# Tuning an antibody against a pentatricopeptide protein

The starting design is an antibody Fv modelled against a mostly helical surface of a putative pentatricopeptide protein from the IRL clade, possibly a single domain of it.

Target: MVMSYKVQFLSSNWIIIAKGFKLDHVSYRTLINELCKTGETRAALQVLRKIERILVKPNVLMYTTIIDSLCKDKLVIDAYDLYSEMIKKISPDVVTYNTLVHGFCIAGQLKEAIGFIDHTLLKT

Starting design: VH: EVQLVQSGPEVKKPGASIKVSCRASGYFFFLSPITWVRQAPGQGLEWMGWIYWYSGSTNSAQKFQGRVTMTTDTSTSTAYMEVRSLRSDDTAVYYCARLHRSRYFPDGRDYWGQGTLVTVSS VL: DIVMTQSPLSLPVTLGQPASISCRSSRGLVDSYGFTLLNWFQQRPGQSPRRLIHNVSNRVSGVPDRFSGSGSRTDFTLKISRVEAEDVGVYYCMQTLDDRYTFGQGTKVEIK

The predicted pose of the binder on its target:
């Protein structure tokens, strides 16, 4: 079911959403994780937005998985923007912060990573 | 709430320099550069350049290279833009802005300073 | 640098009628991720600019539905389906594909 759903979602995401299938919270997290593993960051974001529209509250893992996927795509500004949205709704955990710092560093944004640590983690 | 507050209007003579300040408050812009845009009276918007707060990395329009210096002071959350060797055609309102740069997040907010009128006349 | 060319430069319109503004870039605005980095800004008289549209067609939150953007590669259009008095101002396209951003010349929208 997960593999069949993944294939249909990757090739015809609109069809699944248009049919109004409602997945449980664990299934949405699994779908987001599988989409991010295959580099389908855009599709993972679409799932996150669908979750919000059907009143399923996204959790820390859903946000962090997509933030990590954005960092791996070298879209660190997008990753930070998703983080900024997240903190208005739920508290990040240490994995979220480590994901961002690591993403900034591998994107060559070392001084910006230091700035993030100073302003967010060390309460400067 | 994020605010960008610029220094007040100035009158300068040709050949002088002007340094416009832009103080950011409400949120820290560590990944987003400050952008400088000017607008001559009755004219359109002209992008001048941007500067990153921490690294000091810049890029600027070719016409301003060699005449414009952008700096930041992270301890005061203030960005500066200096134009040297002013000419009468440098008369303009100078804006600082934090422009949204995400690919996926279209609802990100832009923030603009109030503008600084710089008049260059003899 | 990427040249952005708008037309018309002056656009008198009748209240309640549609308006259309064109923008052409000197090269394609599609990045390596498939995003088309074309933006529309509005500057009302006496105000700082504000973004209406990003990535060709995506309205910024709070922008009325009467504003829509379209186009591809080098040819882009901003439409106002039914012009209101508050829509008076100058409209700019702007590309952010290159690190050296560029604006179009602006299109002044006025009520006849």
């Amino acid at each position: 079911m997960v593999m069949s759903y993944k294939v249909q979602f990757l090739s015809s995401n609109w069809i699944i959403i248009a049919k109004g299938f409602k997945l449980d919270h664990v299934s949405y997290r699994t779908l987001i994780n599988e989409l991010c593993k295959t580099g389908e960051t855009r599709a993972a974001l679409q799932v996150l937005r669908k979750i919000e529209r059907i009143l399923v509250k996204p959790n820390v893992l859903m946000y962090t998985t997509i933030i990590d996927s954005l960092c791996k795509d070298k879209l660190v500004i997008d990753a930070y923007d998703l983080y900024s949205e997240m903190i208005k709704k739920i508290s990040p955990d240490v994995v979220t912060y480590n994901t961002l710092v690591h993403g900034f560093c591998i994107a060559g944004q070392l001084k910006e990573a230091i700035g993030f640590i100073d302003h967010t983690l060390l309460k400067t | 709430e994020v605010q960008l507050v610029q220094s007040g209007p100035e009158v300068k003579k040709p050949g002088a320099s002007i340094k416009v300040s832009c103080r950011a408050s409400g949120y820290f812009f560590f990944l987003s550069p400050i952008t400088w845009v000017r607008q001559a009276p009755g004219q359109g918007l002209e992008w001048m350049g941007w500067i990153y707060w921490y690294s000091g990395s810049t890029n600027s329009a070719q016409k301003f290279q060699g005449r414009v210096t952008m700096t930041t002071d992270t301890s005061t959350s203030t960005a500066y833009m200096e134009v040297r060797s002013l000419r009468s055609d440098d008369t303009a309102v100078y804006y600082c802005a934090r422009l949204h740069r995400s690919r996926y997040f279209p609802d990100g907010r832009d923030y603009w300073g109030q503008g600084t009128l710089v008049t260059v006349s003899s | 640098d990427i040249v952005m060319t708008q037309s018309p430069l002056s656009l008198p319109v009748t209240l309640g009628q549609p308006a259309s503004i064109s923008c052409r870039s000197s090269r394609g605005l599609v990045d390596s991720y498939g995003f088309t980095l074309l933006n529309w800004f509005q500057q009302r008289p006496g105000q700082s600019p504000r973004r209406l549209i990003h990535n060709v067609s995506n309205r910024v939150s709070g922008v009325p539905d009467r504003f829509s953007g379209s186009g591809s590669r080098t040819d882009f259009t901003l439409k106002i389906s039914r012009v209101e008095a508050e829509d008076v101002g100058v409209y700019y396209c702007m590309q952010t594909l290159d690190d050296r951003y560029t604006f179009g010349q602006g299109t002044k929208v006025e009520i006849k």

All structures and outcomes here come from computation, not from binding measurements. The prefixes H: and L: mark the antibody's heavy and light chains, each numbered sequentially; target residues have no prefix.

In CDR-H3, H:Tyr104 and H:Phe105 rest against Leu45, Leu70 and Asp78, while H:Ser102 hydrogen-bonds to Asp81. CDR-H1 meets Tyr80 and Phe104, CDR-H2 lies along Lys111 and Glu112, and CDR-L1 reaches Arg42, Asp73 and Leu75.

## Step 1: L:Y33F

L:Tyr33 lies against Asp73 and Leu75 and hydrogen-bonds to the Asp73 backbone. Would L:Y33F make the binder better?

Prediction: Probably, yes. Phenylalanine keeps the packing and loses that bond, while its backbone bonds to Arg42. The hydroxyl appears dispensable, and this variant becomes the running best.

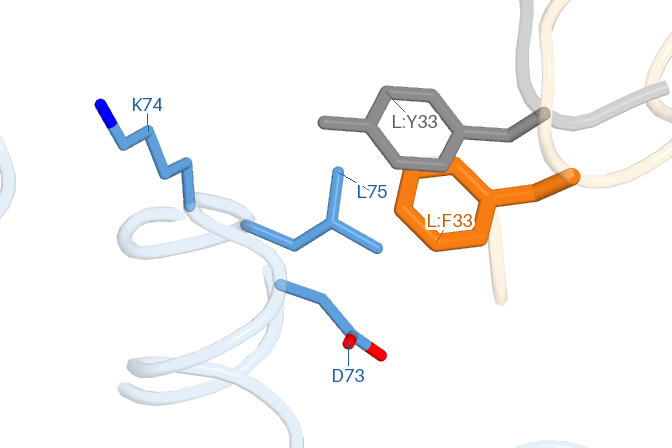
L:Y33F, with the old side chain gray, the new one orange, and target residues Asp73, Lys74 and Leu75 blue. In every panel, a dashed line is a polar contact in that particular model; the text follows the consensus of the predictions, so the two can differ.

## Step 2: H:F30Q/H:Y104L/L:F35L

H:Phe30 touches Tyr80, Phe104, Glu112 and Phe116; H:Tyr104 touches Arg42, Leu45, Leu70, Leu75 and Asp78; L:Phe35 meets Arg42. Would this variant bind better or worse than the running best?

Prediction: Far worse. H:Gln30 reaches only His119, H:Leu104 loses Leu45 and Leu70, and L:Leu35 retains Arg42. Reduced hydrophobic packing is a likely cause, though no mutation is isolated.

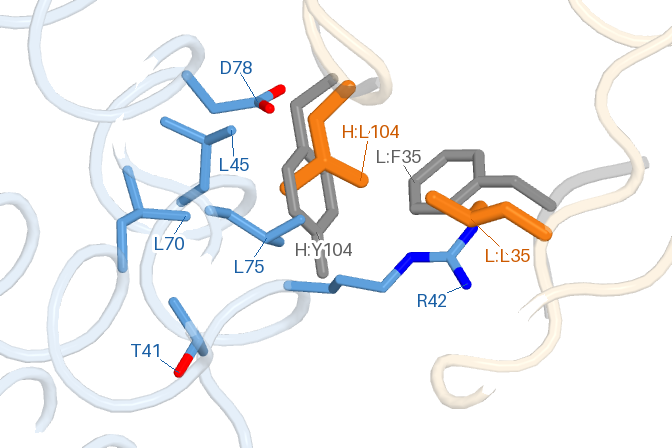
H:Y104L/L:F35L near Arg42, Leu45, Leu70 and Leu75.

## Step 3: H:S102N

H:Ser102 hydrogen-bonds to Asp78 and Asp81 in the running best. Is H:S102N beneficial, detrimental or neutral?

Prediction: Strongly detrimental. The antibody cannot be placed reliably, so its contacts are unknown. Asparagine may be too large for serine's place beside the carboxylates.

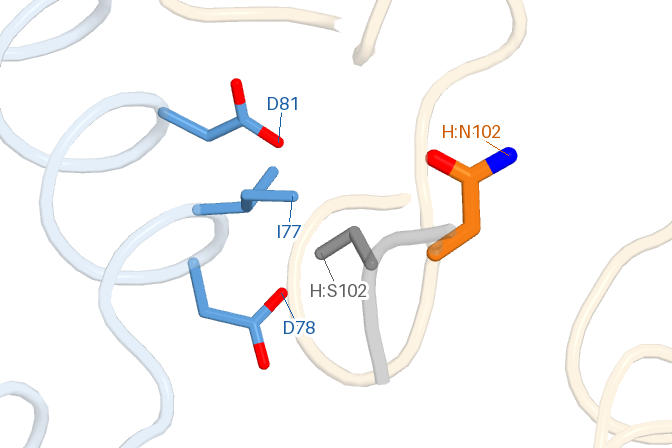
H:S102N beside Ile77, Asp78 and Asp81.

## Step 4: H:F105L

H:Phe105 sits among Leu45, Asp78, Asp81 and Leu82. Can H:F105L out-bind the running best?

Prediction: No, it falls far short. Leucine touches the same residues, but H:Ser102 loses its bond to Asp78. A flat ring may fill this space better than a smaller, branched side chain.

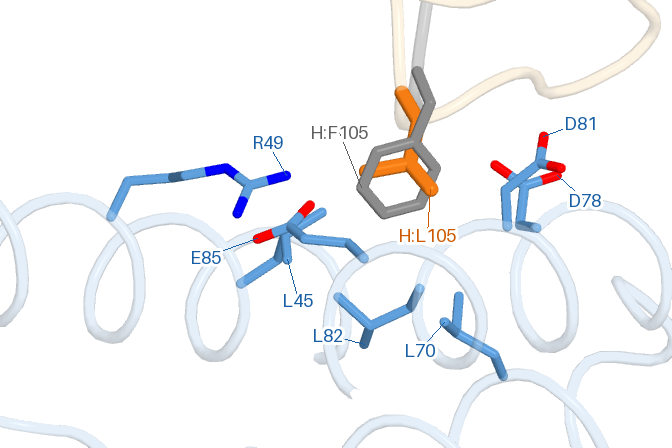
H:F105L among Leu45, Asp78, Asp81 and Leu82.

## Step 5: H:F105M

Flexible methionine replaces the same ring between Leu45, Asp78, Asp81 and Leu82. Is H:F105M worse at binding than the running best?

Prediction: Yes, much worse. Methionine trades Leu45 and Asp78 for Glu85, and the H:Ser102 bond to Asp78 again disappears. Hydrophobicity alone seems insufficient.

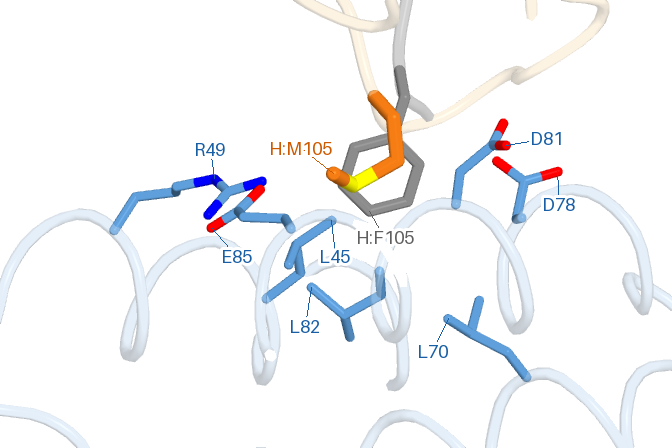
H:F105M near Leu45, Asp81, Leu82 and Glu85.

## Step 6: H:Y54N/H:F105Y

H:Tyr54 in CDR-H2 covers Lys111 and Gly115, while H:Phe105 occupies the Leu45 and Leu82 patch. Would this pair of mutations improve the binder?

Prediction: Probably not; it looks far worse. No dependable binding arrangement emerges. Removing one ring could cost packing, and adding a hydroxyl to the other could bury a polar group.

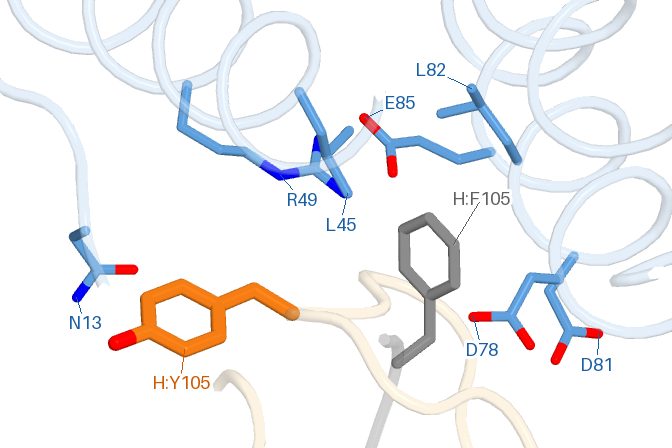
H:F105Y near Leu45, Arg49, Asp81 and Leu82.

## Step 7: H:S55Y/L:G34W

H:Ser55 touches Lys111 and hydrogen-bonds to Glu112; L:Gly34 grazes Arg42. Would this variant bind better or worse than the running best?

Prediction: Much worse. Its position on the target is uncertain. Both mutations put bulky rings in place of small residues, so crowding at either site is plausible.

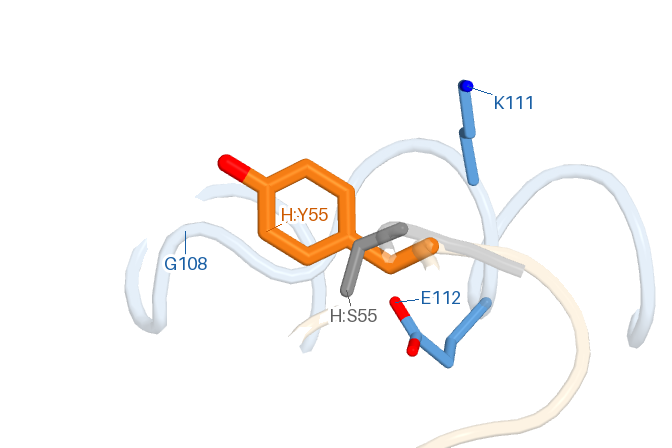
H:S55Y beside Gly108, Lys111 and Glu112.

## Step 8: H:F28D/H:R109Q

H:Phe28 in CDR-H1 leans on His119, while H:Arg109 in CDR-H3 makes no lasting target contact. Which label fits: beneficial, detrimental or neutral?

Prediction: Beneficial. H:Asp28 touches and hydrogen-bonds to Tyr80, while H:Gln109 remains unengaged. H:Leu31 gains Val76 and Ile77, and H:Phe105 gains Leu70, although H:Tyr104 loses its Asp78 packing. A carboxylate suits a tyrosine hydroxyl and may explain the gain, but either mutation could contribute. Both carry forward.

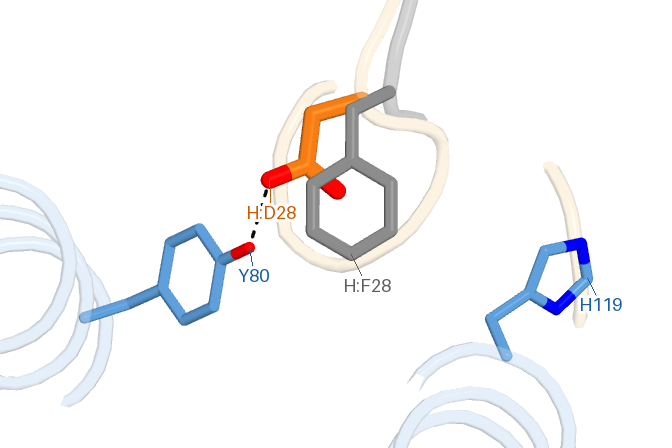
H:F28D with Tyr80 and His119.

## Step 9: H:F30L/H:R101I/H:Y104V

H:Phe30 now contacts Tyr80, Gly115, Phe116 and His119; H:Arg101 meets Ile77; H:Tyr104 covers Arg42, Leu45, Leu70 and Leu75. Can this variant out-bind the running best?

Prediction: No, it falls short. H:Leu30 still packs broadly and H:Ile101 keeps Ile77, but H:Val104 loses Arg42, Leu70 and Leu75. H:Phe105 also loses Leu70. Valine's short reach is one possible cause.

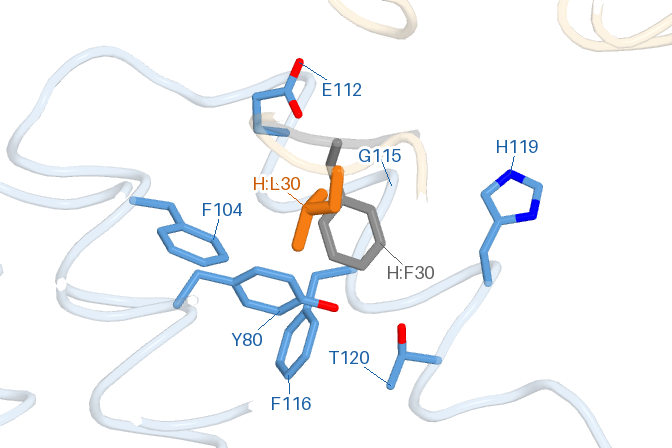
H:F30L among Tyr80, Phe104, Phe116 and His119.

## Step 10: H:Y54I

H:Tyr54 lies across Lys111 and Gly115. Is H:Y54I worse at binding than the running best?

Prediction: Yes, it is worse. Isoleucine only brushes Gly115 and His119. A broad ring probably covers the helix surface exposed at glycine more effectively.

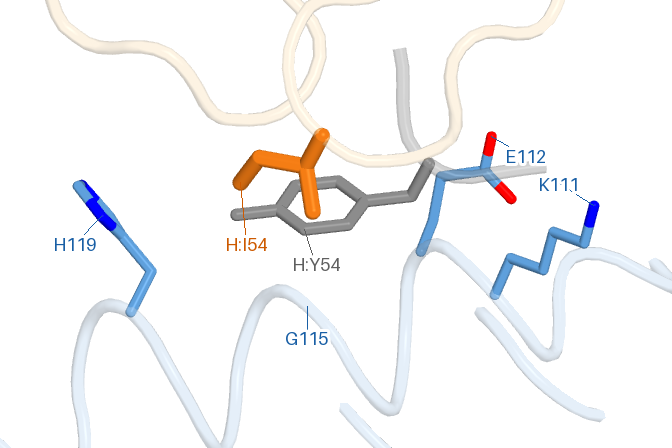
H:Y54I near Lys111, Gly115 and His119.

## Step 11: H:Y52L/H:S102G

H:Tyr52 in CDR-H2 skims Ile77, Gln109 and Glu112; H:Ser102 touches Asp78 and bonds to Asp81. Would these mutations make the binder better?

Prediction: Probably not; it looks much worse. H:Leu52 remains marginal, H:Gly102 disengages, and the antibody shifts. Despite new contacts elsewhere, H:Phe30 leaves Tyr80, Gly115 and Phe116. Losing serine's hydroxyl may loosen CDR-H3, though H:Y52L could also matter.

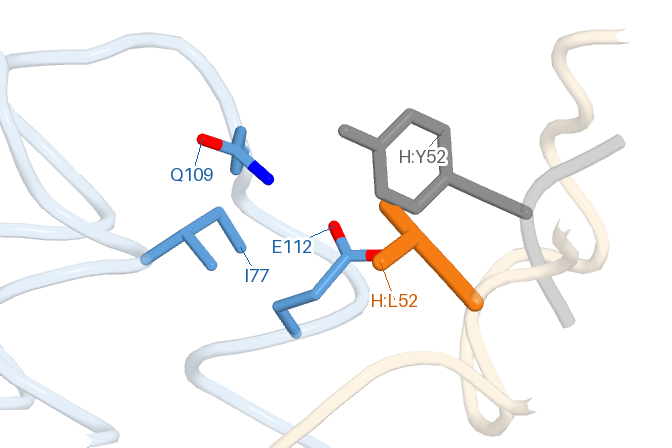
H:Y52L beside Ile77, Gln109 and Glu112.

## Step 12: H:F105Y/L:F35Y

H:Phe105 contacts Leu45, Leu70, Asp78, Asp81 and Leu82; L:Phe35 just reaches Arg42. Would adding both hydroxyls give better or worse binding than the running best?

Prediction: Far worse. L:Tyr35 gains a hydrogen bond to Arg42, but H:Tyr105 leaves the leucines and touches only Arg49 and Asp81. The leucine patch may tolerate a hydroxyl poorly, although this mutation is not tested alone.

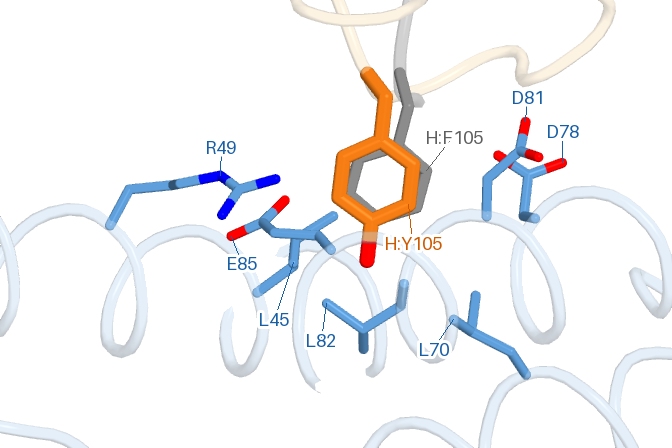
H:F105Y with Leu45, Arg49, Leu70 and Asp81.

## Step 13: H:L31E/H:S55Y

H:Leu31 in CDR-H1 nestles among Val76, Ile77, Tyr80, Phe104 and Gln109; H:Ser55 meets Lys111 and bonds to Glu112. Is this pair beneficial, detrimental or neutral?

Prediction: Strongly detrimental. The antibody docks differently, with H:Glu31 forming a salt bridge to Arg53 and H:Tyr55 bonding to Glu52. Charge in a largely nonpolar patch, bulk at H:55, or both may disfavor the original placement.

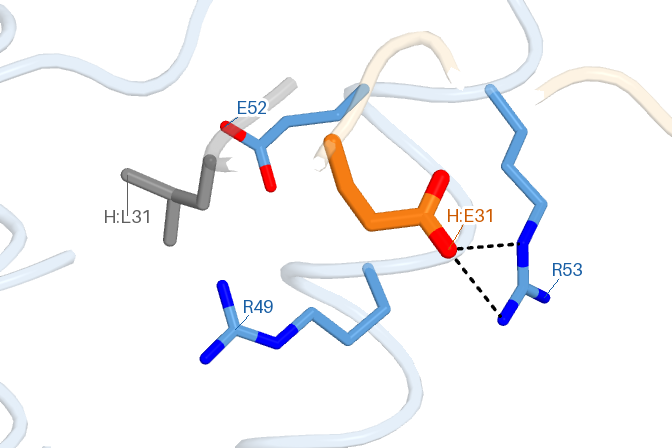
H:L31E near Arg49, Glu52 and Arg53, with the old binder laid onto the new pose.

## Step 14: H:F105I

H:Phe105 spans Leu45, Leu70 and Leu82 alongside Asp78 and Asp81. Can H:F105I out-bind the running best?

Prediction: No, it falls short. Isoleucine keeps all but Leu70; elsewhere, H:Leu31 loses Ile77 and L:Phe33 loses its Arg42 bond. Phenylalanine's size and shape again seem important.

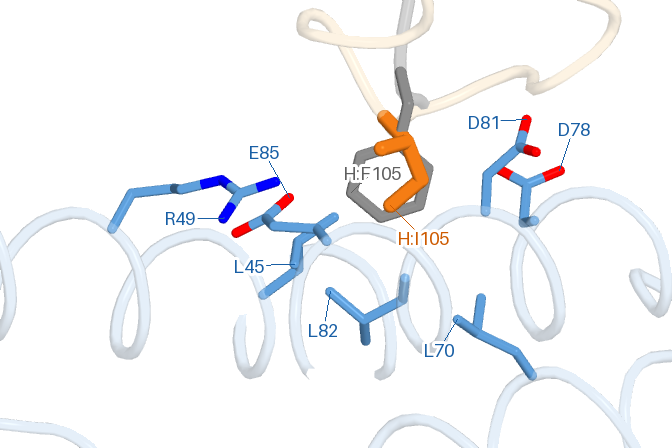
H:F105I among Leu45, Leu70 and Leu82.

## Step 15: H:Y54F/H:S55G/H:Y104N

H:Tyr54 covers Lys111 and Gly115, H:Ser55 bonds to Glu112, and H:Tyr104 rests on Arg42, Leu45, Leu70 and Leu75. Is this variant worse at binding than the running best?

Prediction: Yes, far worse. The complex is too uncertain for contacts to explain it. Small, polar asparagine probably suits the leucines poorly, but the hydroxyls removed from CDR-H2 may matter too.

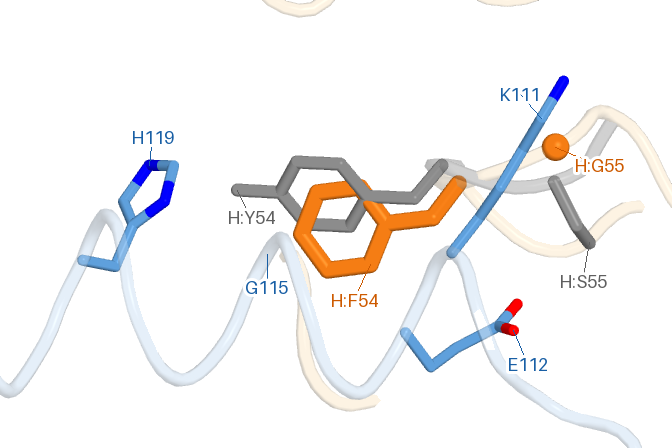
H:Y54F/H:S55G near Lys111, Glu112 and Gly115, with the variant laid onto the earlier design's pose.

## Step 16: H:H100S/L:F33H/L:T96S

H:His100 in CDR-H3 grazes Asp81, L:Phe33 lies against Asp73 and Leu75, and L:Thr96 in CDR-L3 has no consistent target partner. Would these mutations improve the binder?

Prediction: Probably, yes. L:His33 keeps the packing and the backbone bond to Arg42, and adds a hydrogen bond to the Asp73 backbone. Neither serine steadily engages the target. H:Tyr104 regains Asp78 packing, while H:Phe105 loses Leu70. Histidine's polar ring may help, as may indirect effects of the serines. All three carry forward.

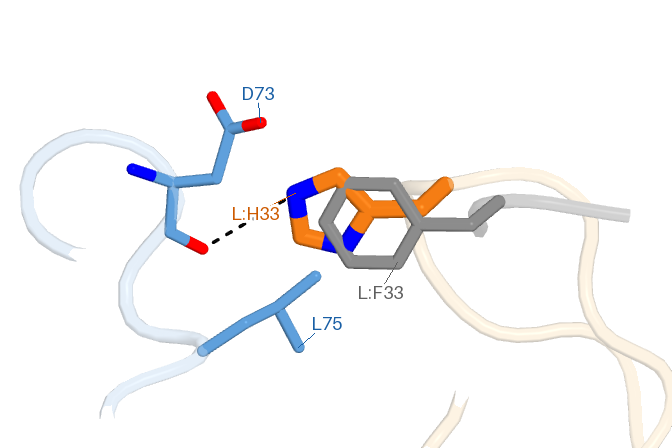
L:F33H beside Asp73 and Leu75.

## The resulting design

The step 16 design is the overall best, carrying H:F28D/H:H100S/H:R109Q/L:Y33H/L:T96S relative to the start. It is predicted to bind far better than the starting design, with moderate confidence in the modelled interface.

Final design: VH: EVQLVQSGPEVKKPGASIKVSCRASGYDFFLSPITWVRQAPGQGLEWMGWIYWYSGSTNSAQKFQGRVTMTTDTSTSTAYMEVRSLRSDDTAVYYCARLSRSRYFPDGQDYWGQGTLVTVSS VL: DIVMTQSPLSLPVTLGQPASISCRSSRGLVDSHGFTLLNWFQQRPGQSPRRLIHNVSNRVSGVPDRFSGSGSRTDFTLKISRVEAEDVGVYYCMQSLDDRYTFGQGTKVEIK

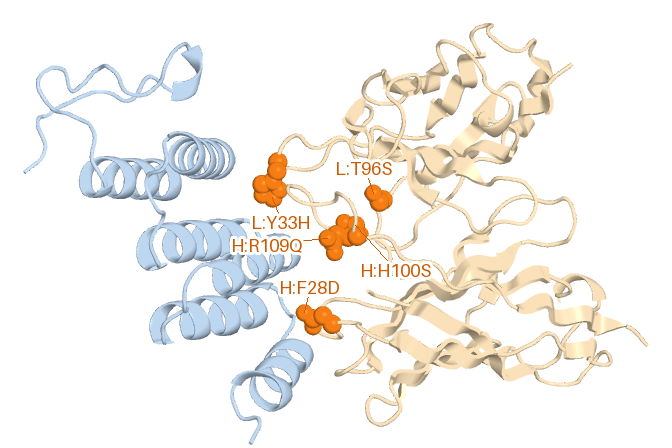
The final complex, with the target pale blue, the binder pale orange, and side chains that differ from the start as orange spheres.

## What this target wants

The predictions favor a CDR-H3 that pairs aromatic packing with compact hydrogen bonding. The clearest preference is for H:Phe105 against Leu45 and Leu82, where leucine, isoleucine and methionine each do worse. Small H:Ser102 bonds to Asp78 and Asp81, and the backbones of H:Arg103 and H:Tyr104 also hold Asp78. A large ring seems preferred at H:104, though that evidence comes from combined mutations.

Around this core, they favor a ring at H:54 over Gly115. Less directly, they support hydrophobic H:Phe30 and H:Leu31, a small hydrogen-bonding residue at H:55, an acceptor at H:28 for Tyr80, and a ring at L:33 against Asp73 and Leu75.

They disfavor shrinking the CDR-H3 aromatics or enlarging H:Ser102, and probably also bulk at H:55, charge at H:31 and a hydroxyl at H:105. In these models, a new hydrogen bond or salt bridge does not make up for a substantial loss of hydrophobic packing.